# Designing a nanobody against ribosomal protein bL17

The target is large ribosomal subunit protein bL17 from Coprothermobacter.

Target sequence: MKHRVDGRKLGRKTEARIALLRTLSKQLVIHGEVETTLPKAKELKRFADKLVTHAKSKELHDIRLVEKHLGDRELVKKLTDEIAPRFAEVNGGYTTVLKTGFRKGDGAPTAIVRWSK

Starting nanobody, numbered sequentially along the chain: QVQLQESGGGLVQAGGSLRLSCAASGSTFSIRLIGWYRQAPGKEREFVAGIIGLRYTKYADSVKGRFTISRDNAKNTVYLQMNSLKPEDTAVYYCAVQRIEDGEWVTYGEGDFDYWGQGTQVTVSS

This is the structural model for those sequences.
């Protein structure tokens, strides 16, 4: 059963969500942390942990998946050469979500996502 | 084991400035929150400023606009720039670290920091 929202194609919301996760992932690679709402932080955690899993393997097809999402060879190099090696001895748990408070307007819970190491 | 070394305290006239440093050493990899607390004679220890990661900061109302916390990750050092000092800022200043687990709330309350420094005296004369 196909899910429709506003009569738009289902892929528009999915594409927007992926684009947001890519943007947040770039910020995470660049700065080592990013602040967002708690639901988005949890989504980013899953997305970014997968990126690290691919970066740890260093096989060509995995690096191409990382390139697909980061879109910048310098960011891919940073993830594969600087960040992922910190996690060589562990499987999973590469990011940490810390709950920081509530947004003033609507009270939405906020969090930061950072590398665990 | 985490070791914290405060420095930069001293005597200063009202309106002056000091910069405190907190250098962390040992097993510092999992430190996520570094805070400054102070204790004046006869008073309870109170929160001054805290930093999560590189740039997420919080300040006690009494120091907002006058104090700035910052962090140099390469040196595992946190700084507290104290400007426009007042006699009521006179206290022993302690740095402290909290190891916050994934999915937990960040707190700036006095009681839950895992490790504390020995403190540095700041005295602001009239």
């Amino acid at each position: 059963m196909k899910h429709r929202v506003d009569g738009r194609k289902l892929g528009r919301k999915t594409e927007a969500r992926i684009a947001l996760l890519r943007t947040l992932s770039k910020q995470l690679v660049i700065h080592g942390e990013v602040e967002t709402t708690l639901p988005k932080a949890k989504e980013l955690k899953r997305f970014a942990d997968k990126l690290v899993t691919h970066a740890k393997s260093k096989e060509l097809h995995d690096i191409r998946l990382v390139e697909k999402h980061l879109g910048d060879r310098e960011l891919v190099k940073k993830l594969t050469d600087e960040i992922a090696p910190r996690f060589a001895e562990v499987n999973g748990g590469y990011t940490t979500v810390l709950k920081t408070g509530f947004r003033k307007g609507d009270g939405a819970p906020t969090a930061i996502v950072r590398w665990s190491k | 084991q985490v070791q914290l070394q405060e420095s930069g305290g001293g005597l200063v006239q009202a309106g002056g400035s000091l910069r405190l440093s907190c250098a962390a050493s040992g097993s510092t990899f999992s430190i996520r929150l570094i805070g400054w607390y102070r204790q004046a004679p006869g008073k309870e220890r109170e929160f001054v400023a805290g930093i999560i990661g590189l740039r997420y900061t919080k300040y006690a109302d009494s120091v907002k606009g006058r104090f700035t916390i910052s962090r140099d990750n390469a040196k595992n050092t946190v700084y507290l720039q104290m400007n426009s000092l007042k006699p009521e800022d006179t206290a022993v200043y302690y740095c402290a670290v909290q190891r916050i687990e994934d999915g937990e709330w960040v707190t700036y309350g006095e009681g839950d920091f895992d490790y504390w420094g020995q403190g540095t005296q700041v005295t602001v004369s009239s």

Every structure and binding change described here is a computational prediction, not an experimental observation.

## What does p.Arg32Asn do?

Result: The mutant is predicted to bind better and becomes the current lead. In the binder's CDR1 loop, Arg32 hydrogen-bonds to target Thr96 but sits against the similarly charged Arg114. Asparagine gives up Thr96, still touches target Leu98 and hydrogen-bonds to Arg114, probably turning repulsion into attraction.

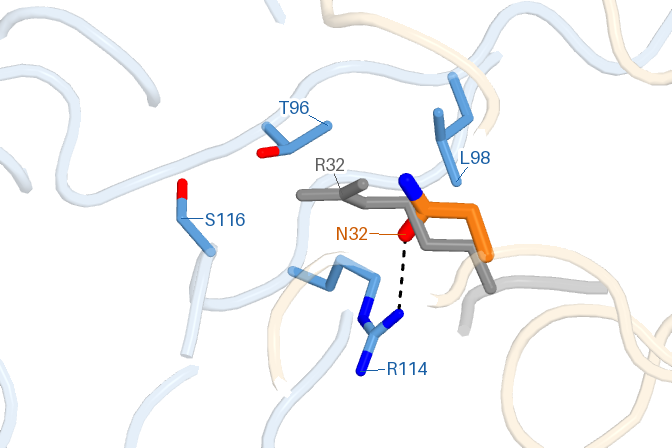
The p.Arg32Asn site, old side chain gray and new orange, with target Thr96, Leu98 and Arg114 in blue. Here and below, any dashes link polar atoms that lie close in one sampled model; only those that persist from model to model count as bonds in the text.

## How do p.Gly53Asp, p.Tyr56Pro and p.Ile100Val fare?

Result: The calculation strongly disfavors them and finds no reliable binding pose. In CDR2, aspartate may repel target Glu33, which glycine grazes, while proline removes a ring resting on target Thr100 and Ile112. Valine shortens a CDR3 side chain touching target Leu98. Their effects cannot be separated.

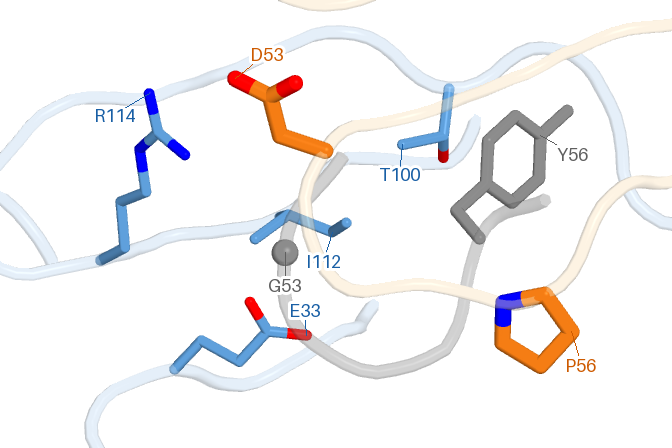
Mutations p.Tyr56Pro and p.Gly53Asp with target Glu33, Thr100, Ile112 and Arg114.

## What about p.Asn32Ser, p.Ile52Phe and p.Gly53Gln?

Result: This mutant is expected to be a much weaker binder, with no dependable placement. Serine may not reach target Arg114 as asparagine does, and the two larger CDR2 residues may crowd target Leu98, Ile112 and Glu33.

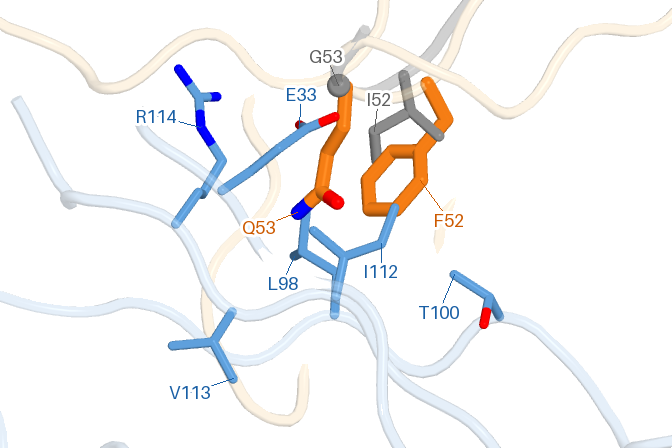
Mutations p.Ile52Phe and p.Gly53Gln, overlaid on the lead's pose, with target Glu33, Leu98 and Ile112.

## What follows from p.Leu54Trp and p.Asp102Ser?

Result: The pair is predicted to weaken binding. Tryptophan in CDR2 preserves leucine's contacts with target Glu33. Serine in CDR3 keeps those with target Thr96 and Val97 but loses aspartate's salt bridge to Lys45, the likelier cost.

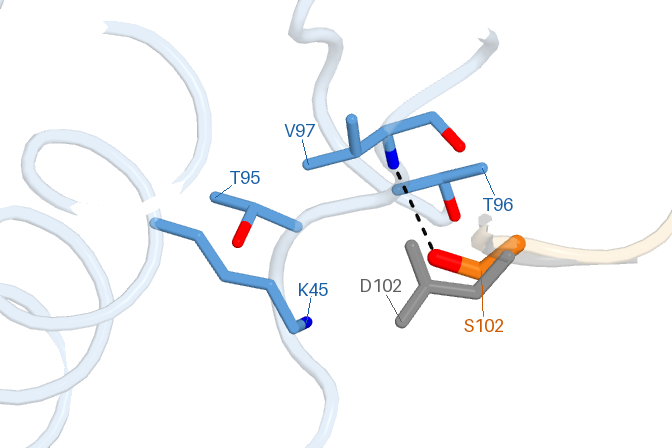
Mutation p.Asp102Ser with target Lys45, Thr96 and Val97.

## How do p.Tyr56His and p.Thr107Gly compare?

Result: The calculation favors this mutant, and both mutations carry forward. Histidine stays against target Ile112, exchanging tyrosine's Thr100 contacts for a hydrogen bond to Glu35, a plausible partner for its polar ring. Binder Arg71 also no longer sits near target Arg114. CDR3 position 107 makes no lasting contact either way, but could contribute indirectly.

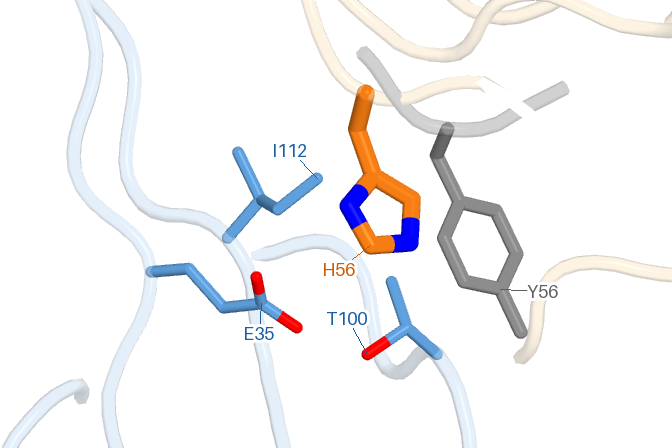
Mutation p.Tyr56His with target Glu35, Thr100 and Ile112.

## What happens with p.Asn32Tyr and p.Glu104Tyr?

Result: The mutant is predicted to bind far worse, and its pose is uncertain. Tyrosine may be too bulky for asparagine's place by target Leu98 and Arg114. CDR3's Glu104 bonds to target Lys99 through its backbone, which tyrosine could in principle also do.

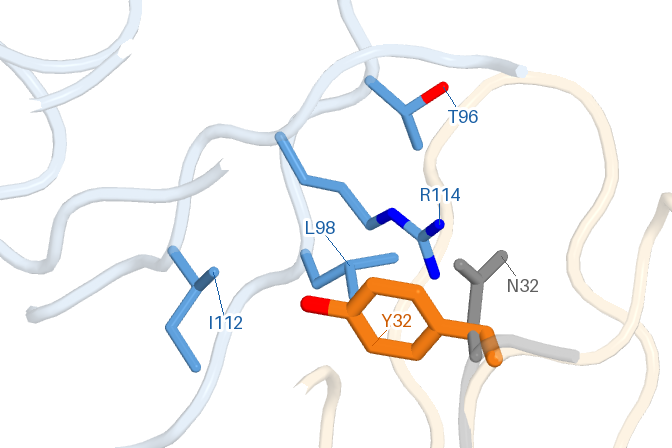
Mutation p.Asn32Tyr, overlaid on the lead's pose, with target Leu98 and Arg114.

## What do p.Ile31Thr, p.Asp102Glu and p.Glu104Pro do?

Result: They are predicted to weaken binding greatly, leaving no trustworthy pose. Proline lacks an amide hydrogen and may break the backbone pairing with target Lys99. Glutamate keeps aspartate's charge but may fit poorly beside target Lys45. CDR1's Ile31 only brushes target Arg114 beforehand.

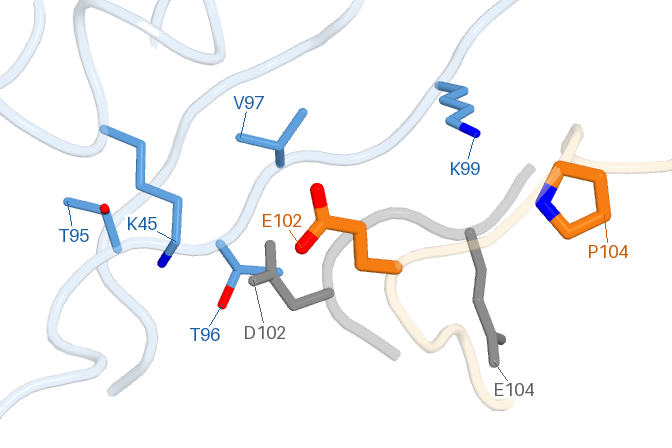
Mutations p.Asp102Glu and p.Glu104Pro with target Lys45, Val97 and Lys99.

## How does p.Arg99Pro fare?

Result: It is disfavored by the calculation. Neither residue holds a steady target contact, so contacts do not explain this. Proline may distort CDR3.

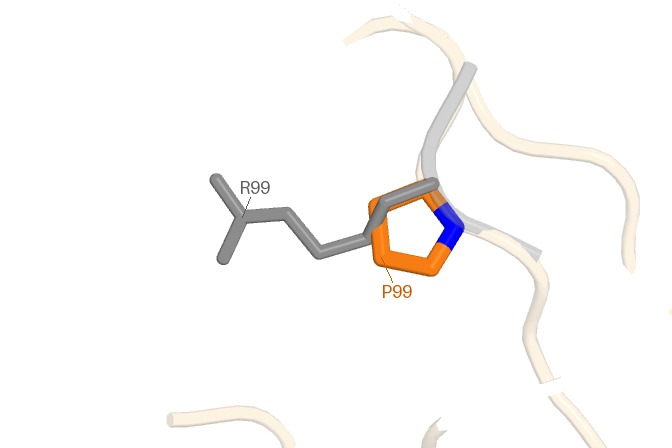
Mutation p.Arg99Pro, with no target residue near enough to draw.

## What about p.Ile34Tyr, p.Gln98Arg and p.Ile100Val?

Result: This mutant is expected to be a stronger binder and becomes the current lead. Valine keeps isoleucine's hydrophobic contact with target Leu98, while binder positions 34 (CDR1) and 98 (CDR3) make no lasting contact.

Elsewhere, binder Asn73 gains a hydrogen bond to target Arg114. However, binder Arg71 again approaches that positive charge, His56 loses its bond to target Glu35, and Leu54 leaves target Gly32. The interface may settle differently, but no single mutation can take the credit.

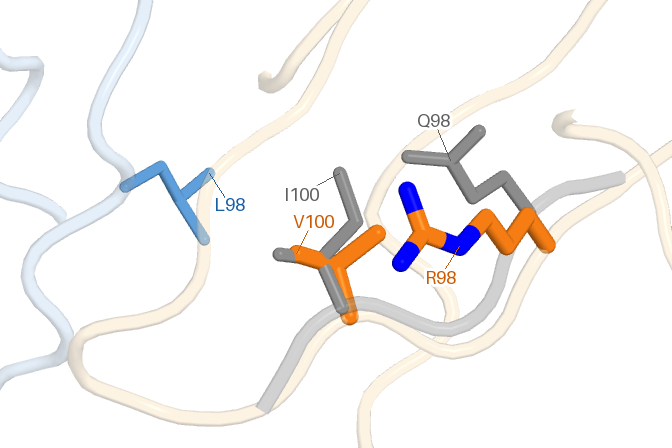
Mutations p.Ile100Val and p.Gln98Arg with target Leu98.

## What does p.Ile52Gln change?

Result: The mutant is predicted to bind much worse and cannot be placed reliably. Binder Ile52 rests against target Thr100 and Ile112, a largely nonpolar patch that probably suits a polar amide poorly.

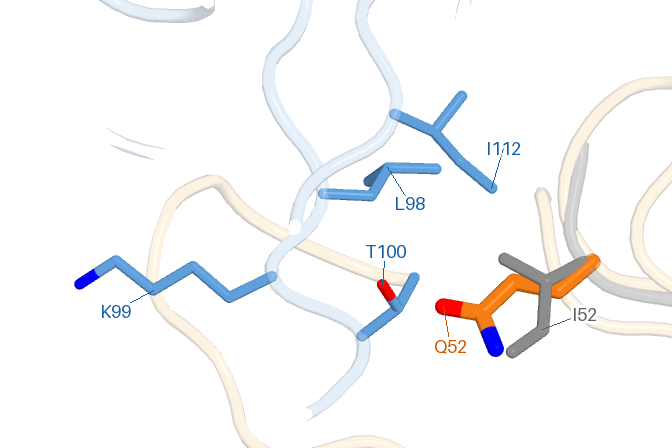
Mutation p.Ile52Gln, overlaid on the lead's pose, with target Leu98, Thr100 and Ile112.

## And p.Ile52Asp?

Result: The calculation strongly disfavors this too, again without a convincing pose. Burying a charge where isoleucine meets the same patch is likely costly.

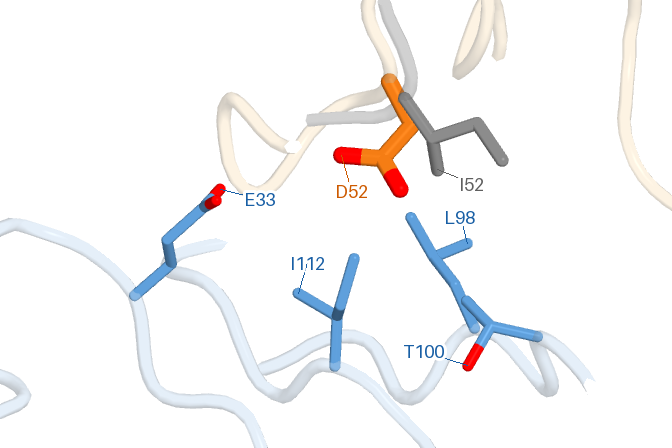
Mutation p.Ile52Asp, overlaid on the lead's pose, with target Glu33, Thr100 and Ile112.

## How do p.Leu54Arg and p.Val106Ile compare?

Result: A much weaker binder is expected. Both positions keep their contacts, while arginine adds a hydrogen bond to the backbone of target His31 and isoleucine, in CDR3, reaches target Leu98. Binder Asn73 loses its bond to target Arg114, but with contacts mostly gained, the large drop remains unexplained.

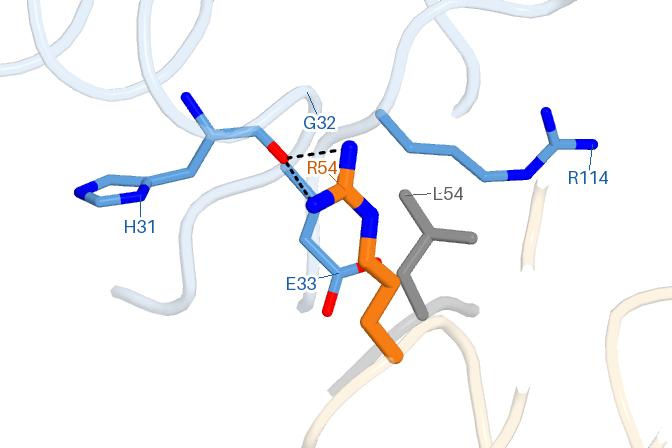
Mutation p.Leu54Arg with target His31, Glu33 and Arg114.

## What follows from p.Gly53Arg and p.Asp102Ser?

Result: Together they are predicted to weaken binding sharply, and no clear pose emerges. Arginine brings bulk and positive charge to where glycine skims target Glu33, Leu98 and Arg114. Serine cannot form the salt bridge to target Lys45. Either could hurt.

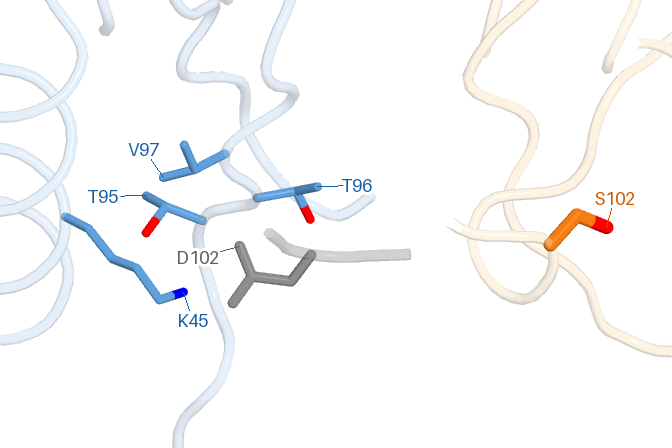
Mutation p.Asp102Ser, overlaid on the lead's pose, with target Lys45, Thr96 and Val97.

## What happens with p.Asn32Leu and p.Val100Thr?

Result: This mutant is predicted to bind far worse. Leucine loses asparagine's contacts with target Leu98 and Arg114, and binder Asn73 also releases Arg114. Threonine still touches Leu98 but is more polar than valine. New packing by binder Ile31 and Ile52 apparently cannot compensate.

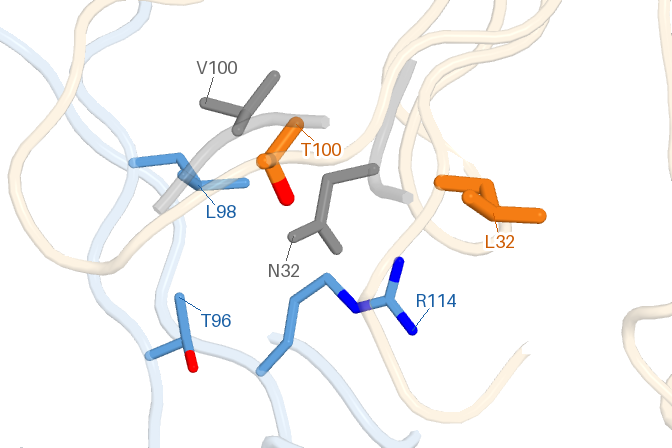
Mutations p.Asn32Leu and p.Val100Thr with target Thr96, Leu98 and Arg114.

## What do p.Gly53Arg and p.Glu101Ile do?

Result: The pair is heavily disfavored by the calculation, with no reliable pose. Both original residues touch the target only lightly, CDR3's Glu101 along target Thr96 to Leu98. Every mutant replacing Gly53 fares badly, suggesting limited room, though none changes it alone.

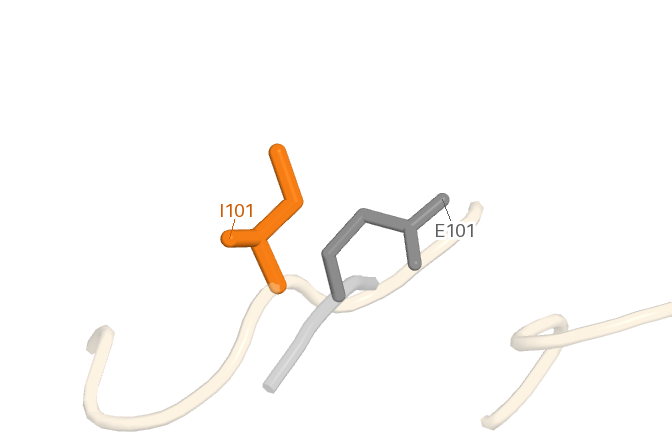
Mutation p.Glu101Ile, overlaid on the lead's pose, with no target residue near enough to draw.

## The final design and what bL17 wants

The best design carries p.Arg32Asn, p.Ile34Tyr, p.Tyr56His, p.Gln98Arg, p.Ile100Val and p.Thr107Gly. It is predicted to bind far better than the start, with a confidently modelled interface.

Final sequence: QVQLQESGGGLVQAGGSLRLSCAASGSTFSINLYGWYRQAPGKEREFVAGIIGLRHTKYADSVKGRFTISRDNAKNTVYLQMNSLKPEDTAVYYCAVRRVEDGEWVGYGEGDFDYWGQGTQVTVSS

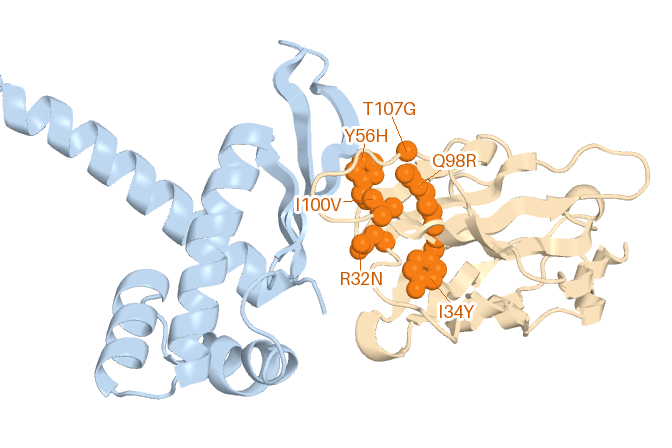
The final complex, with the target pale blue, the binder pale orange and mutated side chains as orange spheres.

The predictions favor a CDR3 whose Gly103, Glu104 and Val106 pair backbone to backbone with target Val97 and Lys99. Around them, binder Asp102 supplies a negative charge for target Lys45, Trp105 lays its ring over target Lys99, Gly101 and Phe102, and hydrophobic Val100 meets target Leu98.

In CDR2, they favor nonpolar Ile52 against target Thr100 and Ile112, tiny Gly53, backbone bonds from Leu54 and Arg55 to target Glu33, and a ring such as histidine at 56. Target Arg114 appears best served by neutral hydrogen-bond partners, here binder Asn32 and Asn73.

Single mutations argue against arginine at binder position 32, polar residues at 52 and proline at 99. Combined mutations caution, less decisively, against replacing Asn32, Gly53 or Asp102, or putting proline at 56 or 104. Extra contacts alone do not ensure better predicted binding.